Client: Which surface of the target does the binder cover?

Consultant: A largely helical, hydrophobic patch with charged edges on acyl carrier protein from Paenibacillus. Structures and outcomes here are computed rather than measured, with each effect drawn from comparing predicted interfaces.

Client: The target sequence is MSGNILTSEELITAVKFKVASELAIKEAFNDDADLTHYGLDSMSTVRMLVSLEEEFQVTFEDEDLLLENFRTVIKIAQLLEKRK

The starting 85-residue minibinder is MSEEKEKRLIFFVDFLFDFFFENEDELSEEQIEKLWDAIGKFENGDYEGFFEDIKEIWKYIAKESDNPPPLKYALRKAEKIYREQ

Structure prediction before any mutation:
């Protein structure tokens, strides 16, 4: 049982729901699945960036903003933990 | 410009092009021509010309809408990246 507000597992679960919503993914998918196979592109990535900053109260650094860093739920969660 | 900086810039530039083409029915023929010219400017390294054209197209689309947050976000980030030392 975690004593933190957001454990890594809780964060991954929250990110997974956000990603599924943004990409309209209707099936189960792995945390390490390549999201470009589920329709992630520049449009959905930027929309997701705006939503993530608002929901998780973070500000991504400009050097973090590469498609590669958003290609999996795990990578997105790692960025969120890194930025508070 | 370094490869990492260029990759970061292209990330937002791709969004800008995709956004404007997805919304081309809201653009005049003149603005669509400007969009194609901006693509050429970017490919040829005329980034100042590119940003000038993109901002004009942005103002055209955003004239009746004061809330396309993803578009404003991408434009601000792309310009900030370009002007970094």

How do they meet?

Consultant: Binder helix 1 lays F11, F12, F15 and F19 across the patch. Helix 4 reaches its acidic edge, the target's E53 and D62. Each trial mutates the incumbent, the best binder so far.

Client: What does F11→Y/K77→E do?

Consultant: Predicted affinity falls. F11 sits among target leucines, where a hydroxyl may be unwelcome, and K77 forms a salt bridge with target D62, which glutamate could repel. The variant has no reliable pose to confirm either idea.

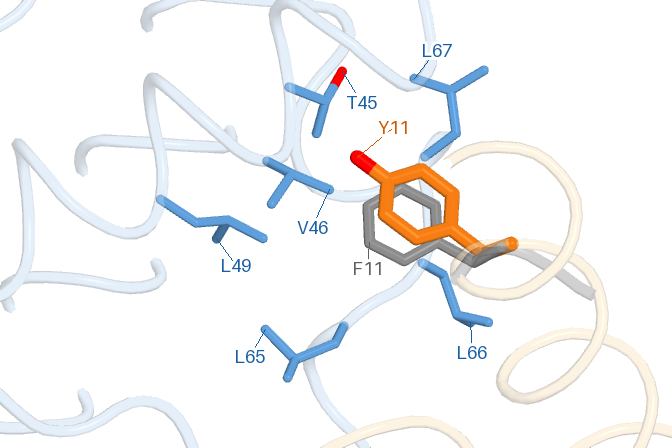
F11→Y laid onto the earlier pose, with the old side chain gray, the new orange, and target T45, V46, L49 and L65–L67 blue. Only one of the repeated predictions is pictured each time, with dashes for its possible hydrogen bonds; the text counts only contacts that most of the models share.

Client: And F12→Y/Y73→V/E84→H?

Consultant: Predicted affinity is lower. Valine cannot reproduce Y73's hydrogen bond to target E53, and Y12 adds polarity where phenylalanine meets target V46 and L65. With the placement uncertain, the cause stays open.

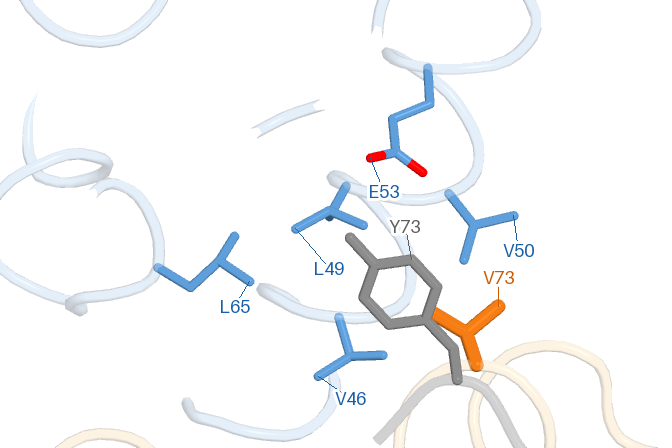
Y73→V beside target L49, V50 and E53.

Client: What about R8→Q/I32→L/E33→Q?

Consultant: Predicted affinity is about level, so the incumbent stays. R8 hydrogen-bonds to the backbone of target D62, as glutamine also could, while the two helix 2 positions lack steady contacts. The new geometry is unresolved.

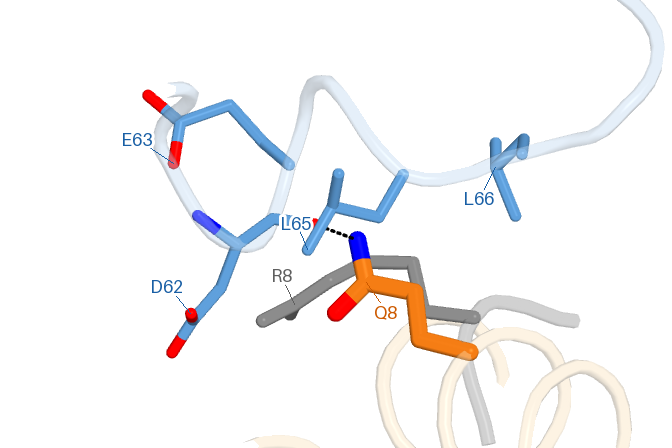
R8→Q near target D62, E63 and L66.

Client: How does F15→N/F19→L/Y73→E/K77→M fare?

Consultant: Predicted affinity hardly changes, and the incumbent remains. The binder moves to another surface, however: N15 and L19 meet target F17, E73 pairs with target K16, and M77 lies against target E9, E10 and T13. This trial therefore says little about the original site.

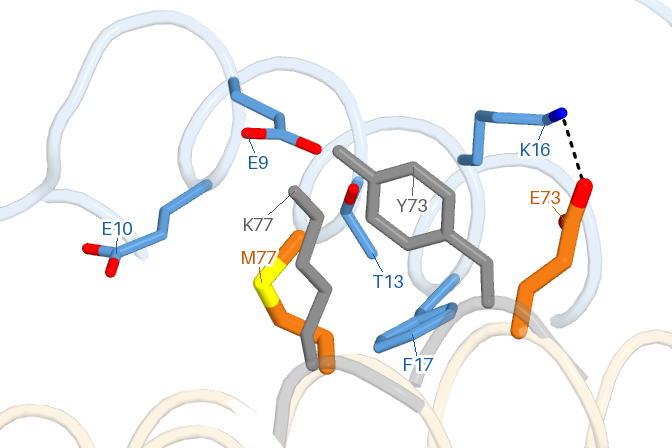
Y73→E/K77→M by target E9, E10, T13, K16 and F17, with the old binder laid onto the new pose.

Client: And F11→Y/F15→Y/D18→H?

Consultant: It lowers predicted affinity. Two hydroxyls join helix 1's hydrophobic face, and histidine replaces the aspartate bonded to target S42. No dependable pose separates these effects.

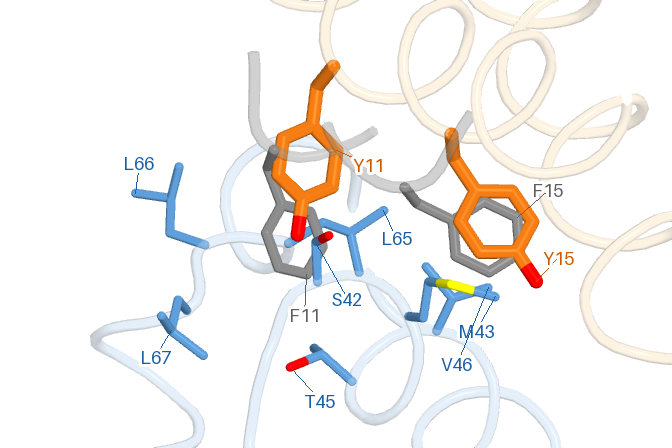
F11→Y/F15→Y with target M43, V46 and L65–L67.

Client: What comes of F15→N/K80→Y/I81→Y?

Consultant: Predicted affinity falls. The new contacts are unclear, but small, polar asparagine probably covers target M43 and V46 poorly, and tyrosine cannot keep K80's salt bridge to target D62.

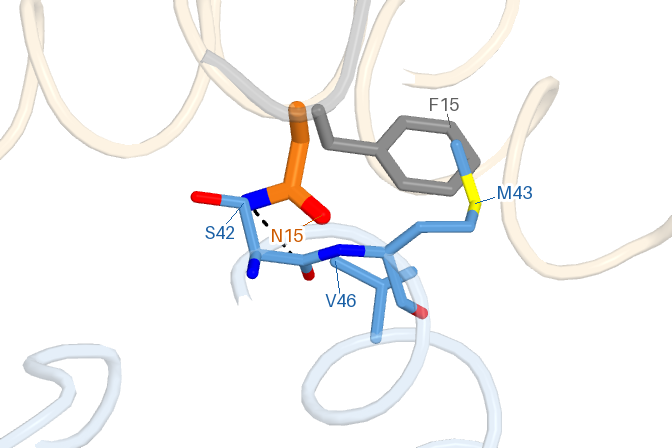
F15→N beside target S42, M43 and V46.

Client: And R8→Q/N67→D/K77→R?

Consultant: Predicted affinity rises, making this the incumbent. Q8 keeps the backbone bond to target D62, and loop residue D67 finds no steady partner. R77 bridges both E53 and D62 on the target and bonds to its F60 backbone. Arginine's broad, multi-donor tip plausibly helps, though it is not tested alone.

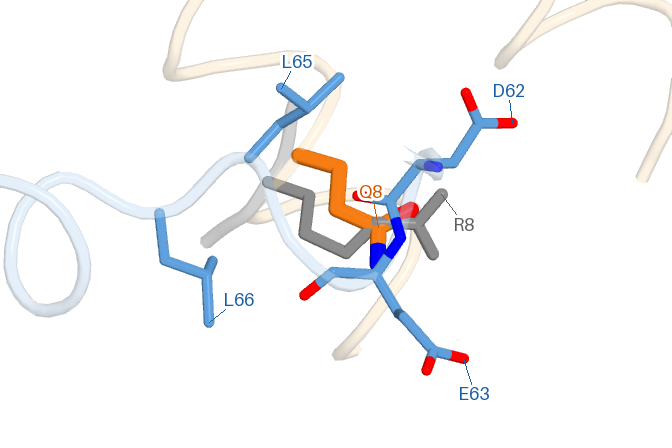
R8→Q with target D62, E63 and L66.

Client: What does F12→M/Y73→P do?

Consultant: Predicted affinity falls sharply. The incumbent's two rings together cover target V46, L49, V50 and L65. Both are removed, and proline may also distort helix 4, although the variant cannot be placed reliably.

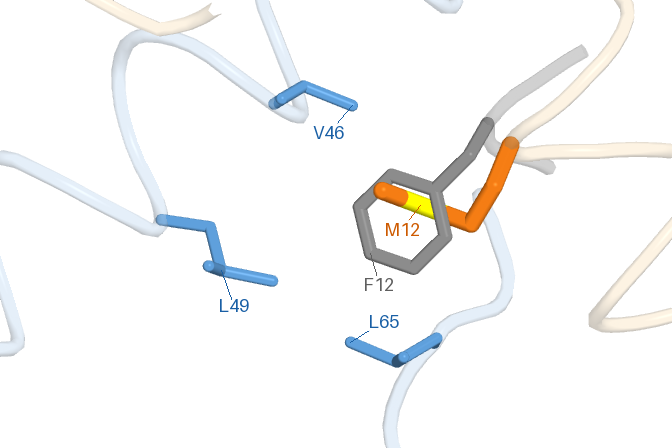
F12→M near target V46, L49 and L65.

Client: And E4→M/F12→I/Y73→I?

Consultant: Predicted affinity is far lower. E4 only grazes target E63, so losing the same two rings seems the likelier cause. Isoleucine is hydrophobic but shorter and branched; how it would sit is uncertain.

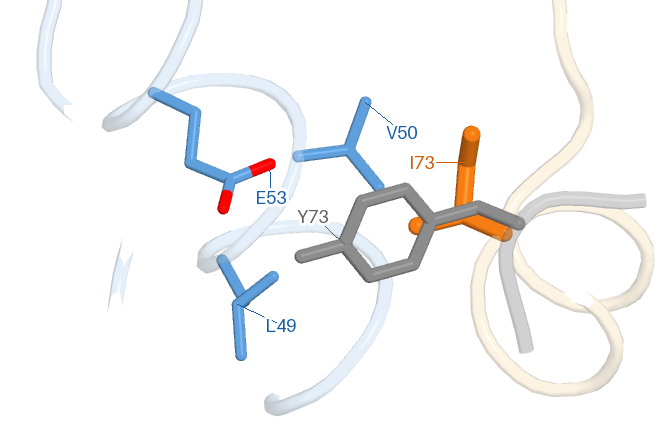
Y73→I beside target L49, V50 and E53.

Client: How about F15→Y/P68→K/P69→K/E84→N?

Consultant: Predicted affinity is higher, and all four carry forward. Near the start of helix 4, K69 gains contact with target V50 and a salt bridge to target E54, while binder D67 now pairs with target R47. These matched charges may explain the gain. Y15 keeps phenylalanine's contacts, K68 has no steady partner, and N84 just brushes target D62.

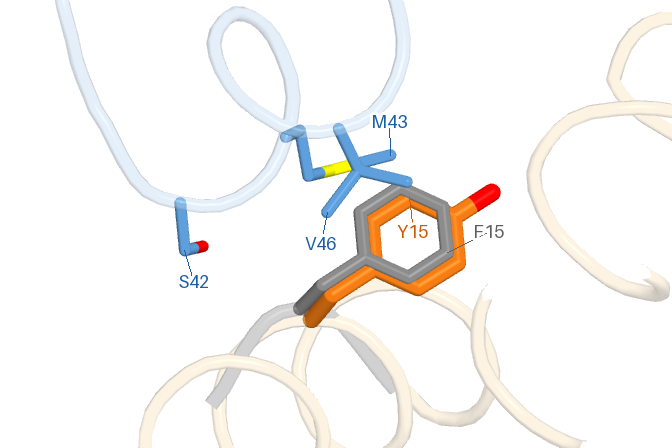
F15→Y against target S42, M43 and V46.

Client: And F12→L/W36→E/K41→Y?

Consultant: Predicted affinity rises, giving a new incumbent. The contacts do not clearly explain why: L12 only skims target L65, and the helix 2 mutations make no steady contact. Binder F11 gains target V46 and binder R77 gains target L65, but binder Q8 and D18 lose their hydrogen bonds.

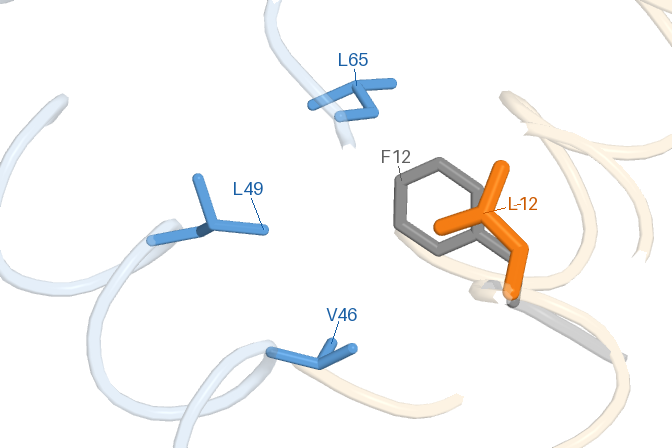
F12→L with target V46, L49 and L65.

Client: What follows from D18→E/Y73→A/K80→N?

Consultant: A large fall in predicted affinity. E18 still rests on target M43, but A73 gives up tyrosine's contacts with target L49 and E53 and scarcely reaches target V50. N80 loses the salt bridge to target D62. Lost packing and lost charge pairing could both matter.

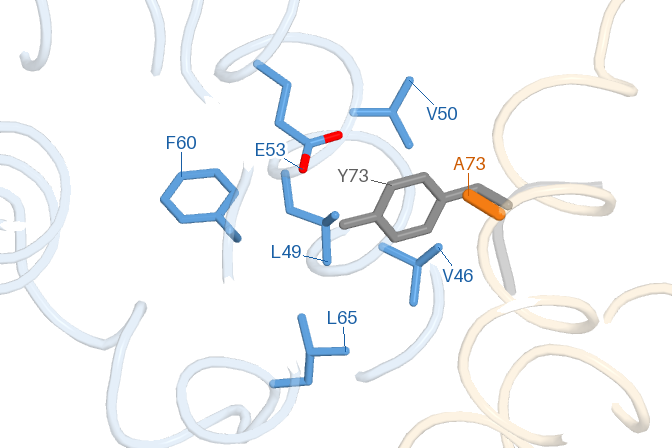
Y73→A amid target L49, V50, E53 and L65.

Client: And Q8→R/L12→K/Y15→I?

Consultant: Predicted affinity is much lower. No trustworthy pose emerges, but K12 would put a charge near target L65, and I15 removes the ring covering target M43 and V46. R8 merely restores the starting residue.

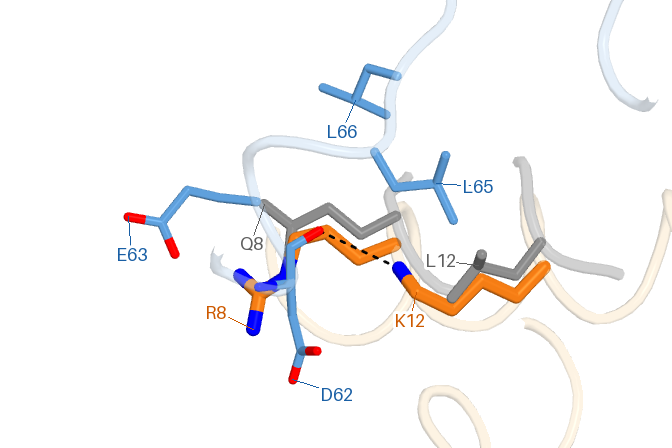
Q8→R/L12→K near target D62, E63, L65 and L66.

Client: What about Q8→M/R77→H/I81→K?

Consultant: Predicted affinity falls steeply. All three incumbent residues touch target D62. Histidine, shorter and mostly neutral, is unlikely to sustain arginine's salt bridges, though the new arrangement is undetermined.

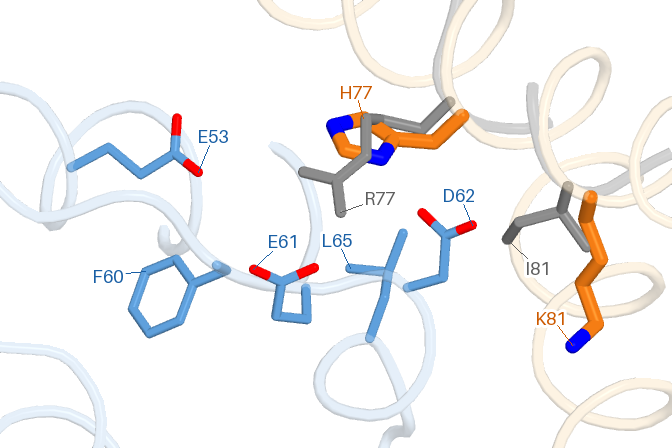
R77→H/I81→K by target E53, F60 and D62.

Client: And F11→I/E22→N/P70→L/I81→M?

Consultant: This leaves predicted affinity far lower. F11 spans target T45, V46, L49 and L65–L67, whereas I11 reaches only L65, suggesting an underfilled hollow. N22 loses target M43, and binder D67 loses its bridge to target R47. L70 adds target V50, and M81 stays on target D62.

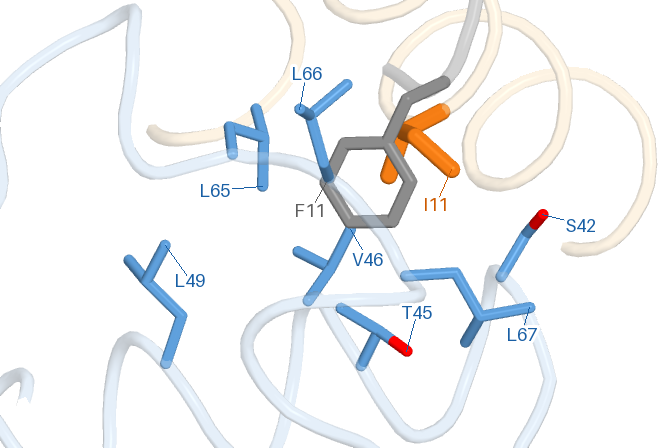
F11→I among target T45, V46, L49 and L65–L67.

Client: How does D18→E/E22→N/R77→I fare?

Consultant: Predicted affinity falls a long way. D18 and E22 lie against target M43 in the incumbent, and isoleucine can supply none of R77's polar bonds. That loss is a plausible cause, but the variant's position is too uncertain to tell.

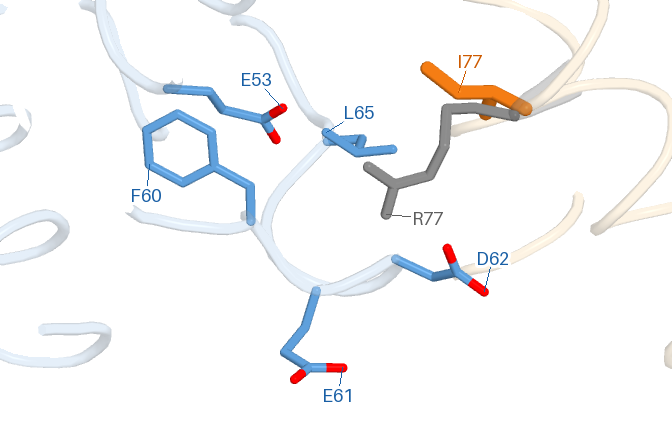
R77→I laid onto the earlier pose, with target E53, F60 and D62.

Client: And V13→A/D53→N?

Consultant: Predicted affinity is higher, so both are kept. Neither position, in binder helices 1 and 3, steadily touches the target before or after, so contacts offer no explanation.

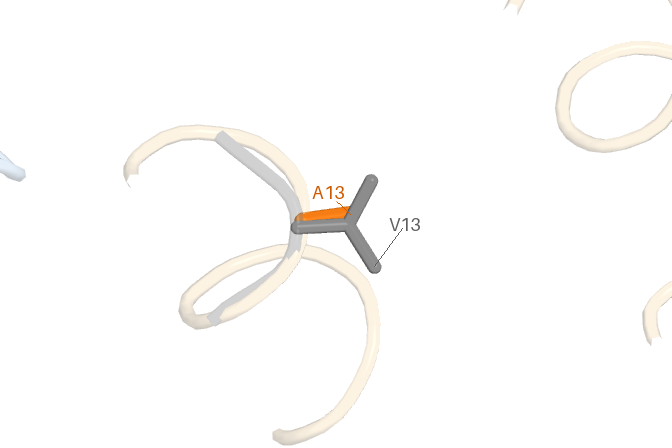
V13→A, with no target residue close enough to draw.

Client: What does F19→V/W58→Y/Y73→F do?

Consultant: Predicted affinity rises, and this becomes the incumbent. F73 loses the hydrogen bond to target E53 but nestles against target L49, V50 and L65, suggesting that the ring matters more than the hydroxyl. V19 hardly reaches target M43, and Y58 has no steady contact. Binder E22 gains a bridge to target R47, while binder R77 loses its bridge to target E53.

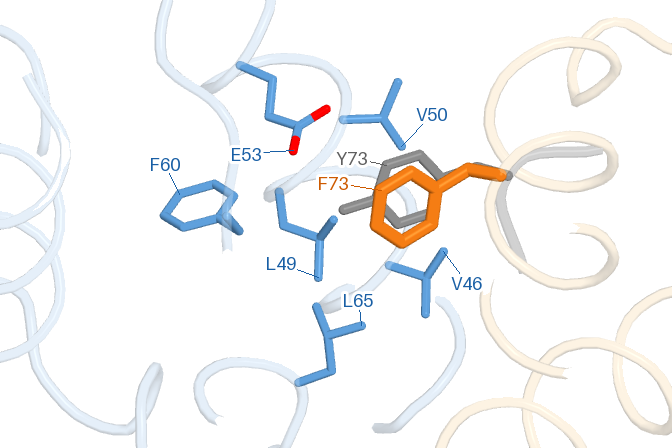
Y73→F amid target L49, V50, E53 and L65.

Client: Which design is best overall?

Consultant: That one, with a confidently modelled interface and far higher predicted affinity than the start: MSEEKEKQLIFLADYLFDVFFENEDELSEEQIEKLEDAIGYFENGDYEGFFENIKEIYKYIAKESDDKKPLKFALRRAEKIYRNQ

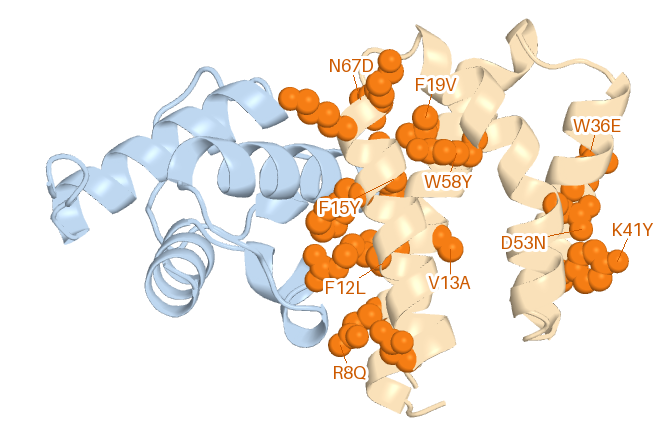
The final complex, with the target pale blue, the binder pale orange and side chains changed from the start as orange spheres.

Client: So what does this target want from a binder?

Consultant: The predictions favor an aromatic centre: binder F11 among the target's leucines, phenylalanine or tyrosine at 15 over target M43 and V46, and either ring at 73 by target V50. Binder positions 12 and 19 can accept leucine and valine, respectively.

Around that centre they favor complementary charges: binder R77 and K80 toward target D62, K69 toward target E54, and E22 and D67 toward target R47. Binder Q8 adds a hydrogen bond to the target backbone.

At this site, they argue against losing the rings at 11, 15 or 73, adding a hydroxyl at 11 or a charge at 12, and removing the positive charge at 77 or 80. Every trial combines mutations, so each of these preferences remains an inference.